Student: The target is a DUF3558 domain-containing protein from Streptomyces, possibly a single domain of it: MITALGMTSACGGSERGRDYSVPSNLCGTSVSSDDISPFLPAGESITVQKEDHLGTEICKVVVDKKLALTATQAWVAKGKTTAYFASGQTLKKISLSSDSGRYRYSENEGFGKVEGCVNEKRDQELYTALQFQTSENNDPDAMRRLITAYTAAVKGSGQCTTSTL

The starting nanobody, numbered sequentially rather than by an antibody scheme, is: QVQLVESGGGLAQAGGSLRLSCAASGRTSSLNAMAWFRQPPGKEREFVAAGNWLSGNTYYADSVKGRFTISRDNAKNTVYLQMNSLKPEDTAVYYCAAGPIFLFDDPGSYAYWGQGTQVTVSS

Here is the predicted structure of the unmutated complex.
């Protein structure tokens, strides 16, 4: 059995007309490829690029030279809310929330606060964002599940090791 | 790696106008937030104006609303601050700032800072 880059099956093995493999992590943060798949466009190629800025990590997913997803992990001053964070980033009105406002979302954008993840020296808490630029998803529960799972994966990452104590 | 370079500062009379420019270079593709801060003589640095280039939203300090306008030339990777109806209280070193997330007037939004340009407004 040959697992060539896995995606060039003669029988057309990609969903939604994709000739690329749907990622199972975003710059080192685990995600379910099944959970992210509904949001990604048809296309032939994918690149995943990590950017580190002071206090912010960005993971960009590009399909056929078009930005498809921006995933953000950002340290923000304590005392803010997910609504505050989302209002600065969003391209559209964010009308839905879950878990007492810890998550804010629409069909194609999700924002979360990583509970218990605190940088006490800098007085900051960690927030997450998933923003899909080309998605045709119209199921907001898919976004709720995805941002919830992504935020949980971030909590378990090296950024938040102190939060597990 | 991002560099920000301010220009357009100088001397103005009260009631006059100046236009500041901030040219960004380097890895600028994720800099969705750009802002102006200022430091008046003997005072702490304070927020002036910010813009989010994905949403188009802008945010202004109360002391400059209606007098100052932030804008961007996407083709030139340049942010402007148009300063009208200048007052002696606008005298400060003006700093351009940029970052990947927009947190309004929170300096934590801004990972990168310019060296500053002096604005002096005489009565």

Tutor: Every structure and outcome here is a computer prediction, with nothing measured in a lab.

Student: What does Leu31Phe + Asp106Gln do? The binder's Leu31, in CDR1, has no lasting contact, and Asp106, in CDR3, grazes target Ala77 and Tyr84.

Tutor: The pair is predicted to be very damaging. Neither new residue gains a contact, while binder Leu103 loses its backbone hydrogen bond to target Tyr84 and binder Phe104 leaves target Ser87. CDR3 may shift, though either mutation could be responsible.

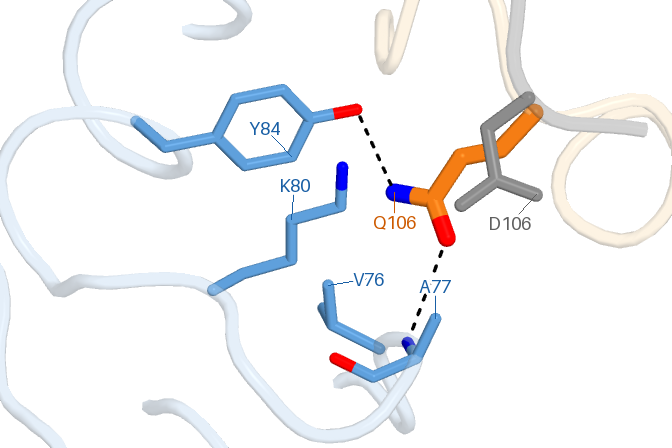
Asp106Gln near target Val76, Ala77, Lys80 and Tyr84, with the old side chain gray, the new one orange and target residues blue. Dashes in these pictures mark polar contacts in a single prediction; a bond that most other predictions lack is treated as absent in the text.

Student: And Ser30Val? This CDR1 serine hydrogen-bonds to target Glu51 and Lys60.

Tutor: It underperforms badly in silico. Valine rests against target His53 but has no hydroxyl, so both bonds vanish. A nonpolar group probably suits these charged partners poorly.

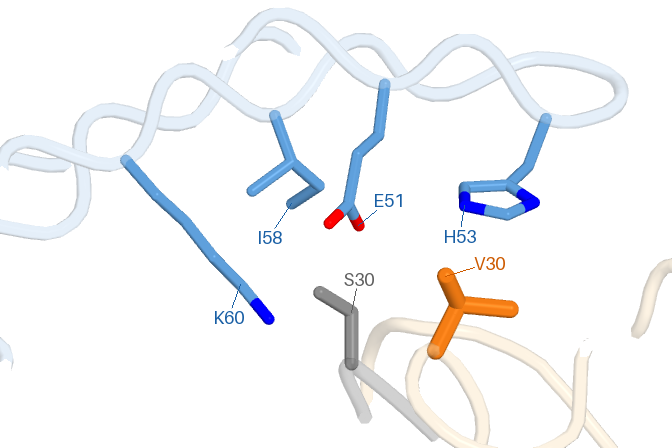
Ser30Val with target Glu51, His53, Ile58 and Lys60.

Student: What about Asn32Phe + Gly99Ser, in CDR1 and CDR3? Neither original residue keeps contact with the target.

Tutor: This is expected to help, and becomes the baseline. Phe32 brushes target Gly88 and Gln89, while Ser99 makes no lasting contact. Binder Leu103 gains packing against target Tyr84 and Phe85, though binder Phe104 leaves target Ser87. The pair may support CDR3's shape, but their contributions cannot be separated.

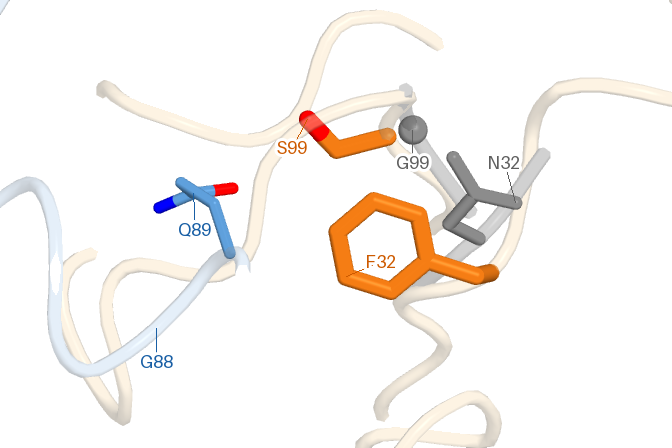
Asn32Phe + Gly99Ser near target Gly88 and Gln89.

Student: How does Phe102Ser + Leu103Val fare? In CDR3, Phe102 lies against target Gly88 and Leu103 against target Val76, Tyr84 and Phe85. Their backbones hydrogen-bond to target Gln89 and Tyr84, respectively.

Tutor: It is predicted to weaken binding greatly. Both backbone bonds and the Gly88 contact survive, and new hydrogen bonds form to target Ser87 and Gln89, but Val103 loses the leucine's packing. The added bonds apparently cannot replace hydrophobic bulk.

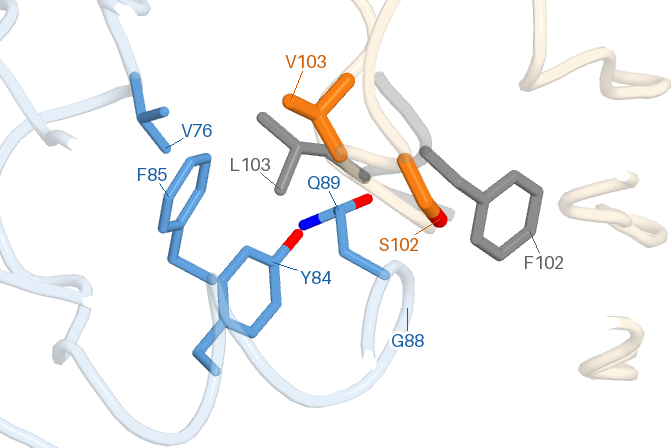
Phe102Ser + Leu103Val with target Val76, Tyr84, Phe85, Gly88 and Gln89.

Student: And Pro100Ile + Phe104Leu, also in CDR3? Pro100 sits against target His53, Thr56 and Ile58, and Phe104 against target Tyr84.

Tutor: Expect it to hurt considerably. Both replacements keep those partners, but binder Leu103 loses packing with target Tyr84, and binder Ala111 with target Leu54. Altered shape may disturb neighbors even when the chemistry stays hydrophobic.

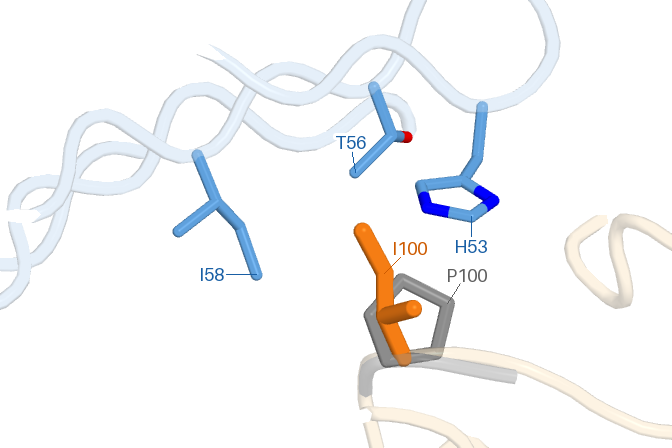
Pro100Ile with target His53, Thr56 and Ile58.

Student: What happens with Asn52Leu + Phe102Val? Asn52, in CDR2, hydrogen-bonds to the backbone of target Gly88, the residue Phe102 covers.

Tutor: The variant falls far below the baseline in silico, and its placement is too uncertain to read contacts. Leucine cannot make asparagine's bond and valine lacks the ring, so two holds on one helix may go together.

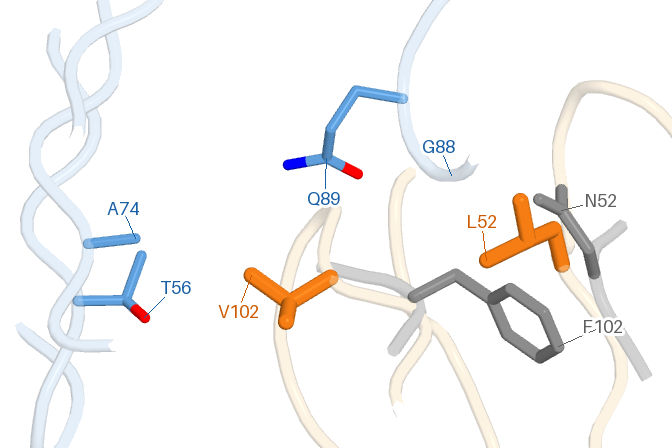
Asn52Leu + Phe102Val with target Thr56, Ala74, Gly88 and Gln89.

Student: What about Phe102His alone, at that contact with target Gly88 and Gln89?

Tutor: The prediction is severe damage. Histidine still meets Gly88, but the backbone bond to Gln89 goes, as does binder Leu103's packing with target Val76 and Tyr84. Glycine leaves the helix surface exposed, and a broad nonpolar ring probably covers it better than a smaller polar one.

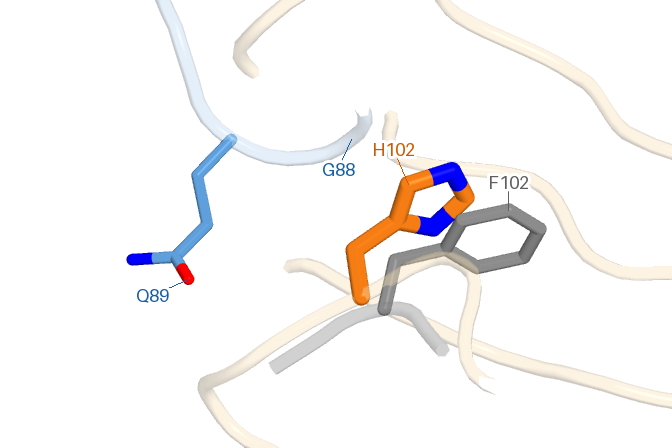
Phe102His with target Gly88 and Gln89.

Student: And Ser29Gly + Phe104Asn? Ser29, in CDR1, skims target Glu51 and Lys60, while Phe104 leans on target Tyr84.

Tutor: It is expected to hurt greatly, and no reliable binding arrangement emerges. Losing aromatic packing is a plausible cause, though glycine could also loosen CDR1.

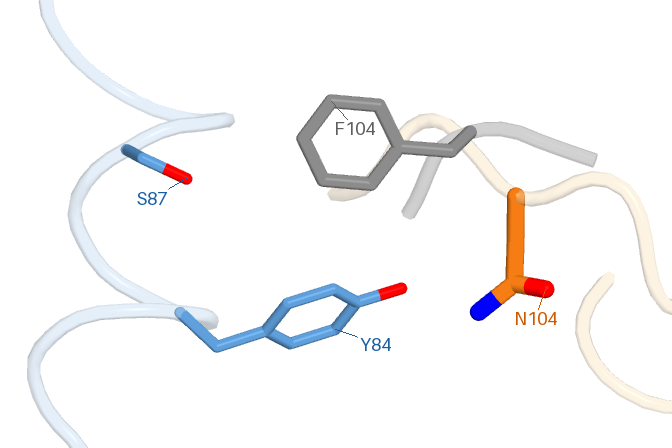
Phe104Asn near target Tyr84 and Ser87, with the variant superimposed on the earlier design's pose.

Student: How about Asn52Asp + Leu54Ser in CDR2? Asn52 bonds to target Gly88, and the binder's Leu54 lightly touches target Gln89 and Leu91.

Tutor: This one underperforms in silico. Asp52 only grazes Gly88, Ser54 has no lasting contact, and binder Leu103 loses its hold on target Val76 and Tyr84. Aspartate cannot donate a hydrogen bond to a backbone carbonyl, which may explain part of the loss.

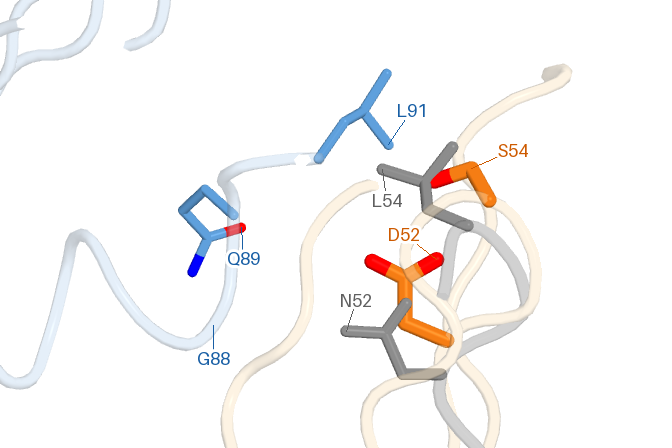
Asn52Asp + Leu54Ser with target Gly88, Gln89 and Leu91.

Student: What does Pro100Val do, where proline meets target His53, Thr56 and Ile58?

Tutor: It is predicted to be tolerated, with essentially no change, and the baseline keeps proline. Valine retains all three partners, suggesting that compact nonpolar bulk matters more than proline's ring.

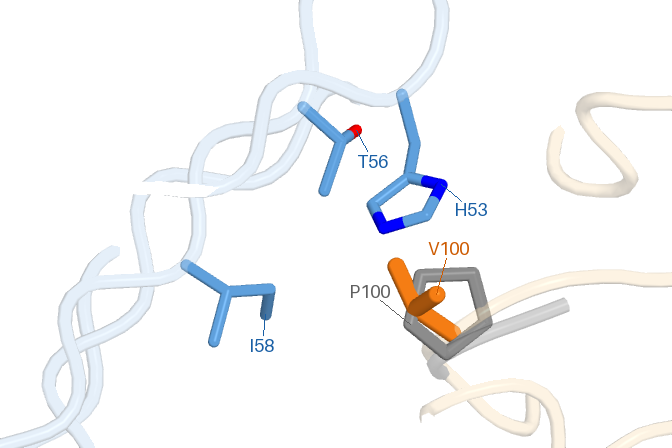
Pro100Val with target His53, Thr56 and Ile58.

Student: And Pro100His, against the same target residues?

Tutor: That is predicted to weaken binding. Histidine hydrogen-bonds to target His53 but loses Ile58, and binder Tyr112 loses both its bond and its packing with His53. A new salt bridge from binder Asp106 to target Lys80 does not compensate. The larger polar ring may displace the tyrosine.

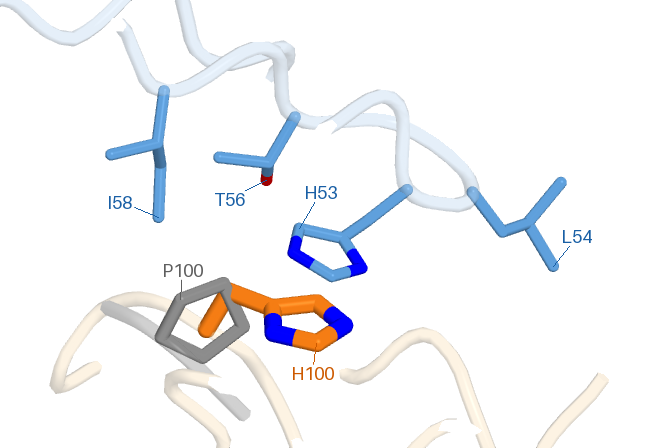
Pro100His with target His53, Leu54, Thr56 and Ile58.

Student: What about Tyr112His? This CDR3 tyrosine both hydrogen-bonds to target His53 and rests against it.

Tutor: It is expected to hurt. His112 keeps the bond but loses the packing, so tyrosine's larger ring probably contributes something beyond its hydroxyl.

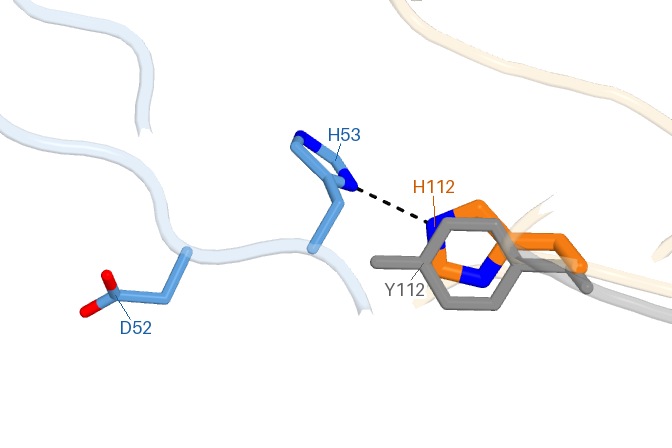
Tyr112His with target Asp52 and His53.

Student: And Ser109Gly, at a CDR3 position with no lasting target contact?

Tutor: It outperforms the baseline in silico and is carried forward. Gly109 makes no contact either, and binder Leu103 actually loses packing with target Tyr84 and Phe85, so those contacts seem dispensable. The contacts do not explain the gain, although glycine might ease a turn in the loop.

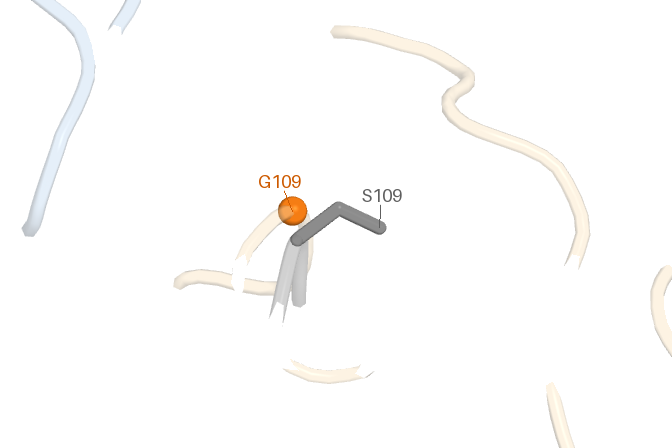
Ser109Gly, with no target residue near enough to draw.

Student: How does Ser30Thr fare, given serine's bonds to target Glu51 and Lys60?

Tutor: It is predicted to be damaging. Threonine has a hydroxyl, yet only brushes those residues. Its extra methyl may prevent the right orientation, which would fit the result with similarly branched valine.

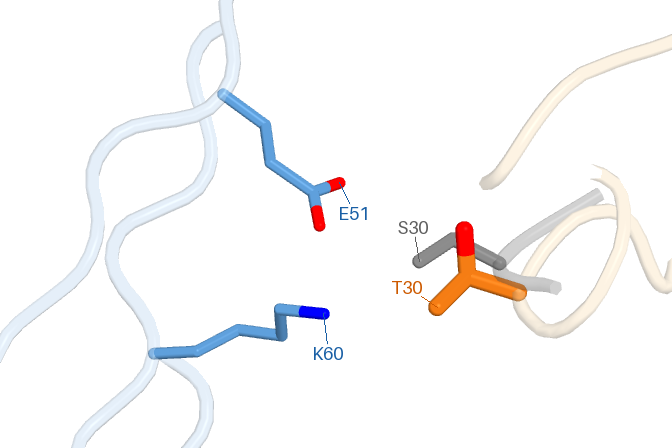
Ser30Thr with target Glu51 and Lys60.

Student: What about Phe102Gly + Gly108Arg? Phe102 engages target Gly88 and Gln89, while Gly108, also in CDR3, just reaches target Gln124.

Tutor: Predicted binding weakens sharply. Gly102 loses the packing and the backbone bond, and Arg108 merely skims target Ala77 and Arg122. Removing the ring fits the other losses at 102, though placing arginine near another positive charge could contribute.

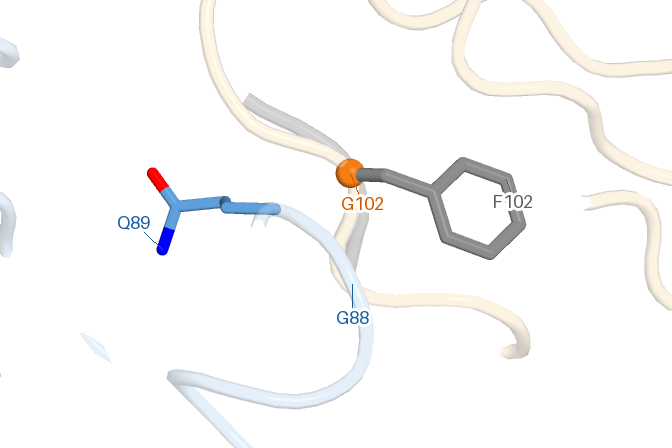
Phe102Gly with target Gly88 and Gln89.

Student: And Leu103Gly + Phe104Tyr? Leu103 touches target Val76 and bonds to target Tyr84 through its backbone, while Phe104 lies against target Tyr84 and Gly88.

Tutor: The pair underperforms by a wide margin in silico. Tyr104 keeps its packing and adds hydrogen bonds to both partners' backbones, but Gly103 loses Val76 and its own bond. The missing leucine is the likelier cause, although tyrosine's separate effect is unknown.

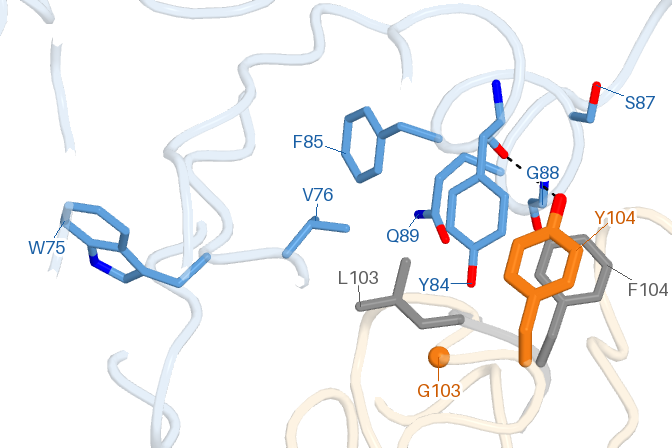
Leu103Gly + Phe104Tyr with target Val76, Tyr84, Phe85, Ser87, Gly88 and Gln89.

Student: What does Leu54Val + Ala111Trp do? The binder's Leu54 grazes target Gln89 and Leu91, and Ala111, in CDR3, touches the target's own Leu54.

Tutor: It is expected to hurt badly. Val54 meets target Leu91, and Trp111 spreads over target Glu51, Asp52, His53 and Ile58. However, binder Ser30 loses its bond to target Lys60, and binder Pro100 leaves target His53 and Thr56. Tryptophan probably crowds out established contacts.

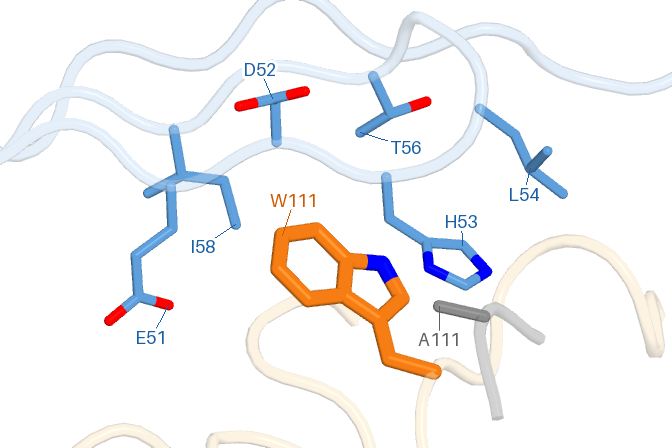
Ala111Trp with target Glu51, Asp52, His53, Leu54, Thr56 and Ile58.

Student: And Ile101Val + Asp106Tyr, in CDR3? Ile101 sits against target Ala74 and Gln89, while Asp106 only brushes target Ala77 and Tyr84.

Tutor: This is predicted to be advantageous and becomes the baseline. Val101 keeps both partners, while Tyr106 lies against target Val76 and Ala77 and hydrogen-bonds to target Gln124. A ring with a polar tip plausibly suits that mixed surface, but neither mutation is assessed alone.

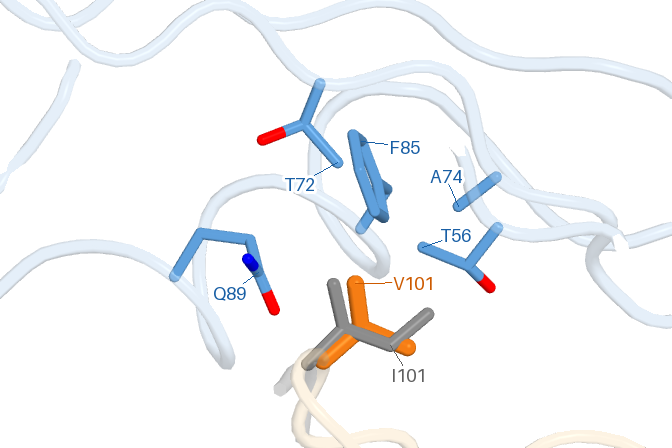
Ile101Val with target Thr56, Thr72, Ala74, Phe85 and Gln89.

Student: Which design comes out best overall?

Tutor: The one carrying Asn32Phe + Gly99Ser + Ile101Val + Asp106Tyr + Ser109Gly. It far outperforms the start in silico, with a confidently predicted interface: QVQLVESGGGLAQAGGSLRLSCAASGRTSSLFAMAWFRQPPGKEREFVAAGNWLSGNTYYADSVKGRFTISRDNAKNTVYLQMNSLKPEDTAVYYCAASPVFLFDYPGGYAYWGQGTQVTVSS

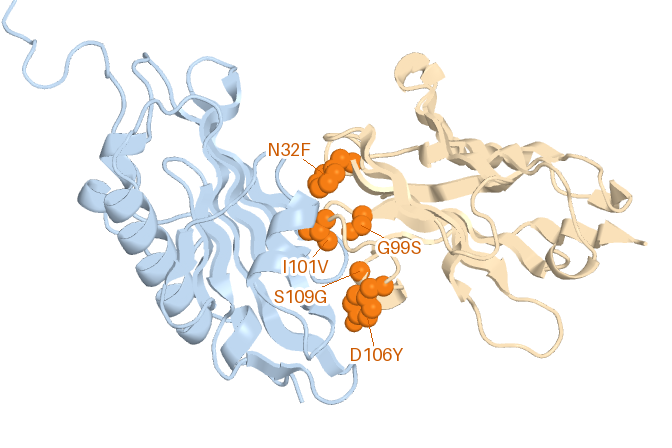
The final complex, with the target pale blue, the binder pale orange and side chains differing from the start as orange spheres.

Student: So what does this target want from a binder?

Tutor: The predictions favor a largely hydrophobic CDR3 against the target's strands and its helix from Tyr84 to Gln89. Binder position 100 suits compact proline or valine, and 101 accommodates valine or isoleucine. Phe102 covers target Gly88, Leu103 reaches target Val76, and Phe104 lies against target Tyr84, though the evidence for 103 and 104 comes from paired mutations.

Around that core, they favor precise polar contacts: binder Ser30 with target Glu51 and Lys60, Asn52 with the backbone of target Gly88, and Tyr112 with target His53. The best design also extends Tyr106 to target Gln124, and carries Phe32, Ser99 and Gly109, which may act through loop shape.

They disfavor branching at binder position 30, histidine at 100 or 112, smaller side chains at 102 through 104, and probably bulk at 111. New contacts tend not to pay when they cost the established ones.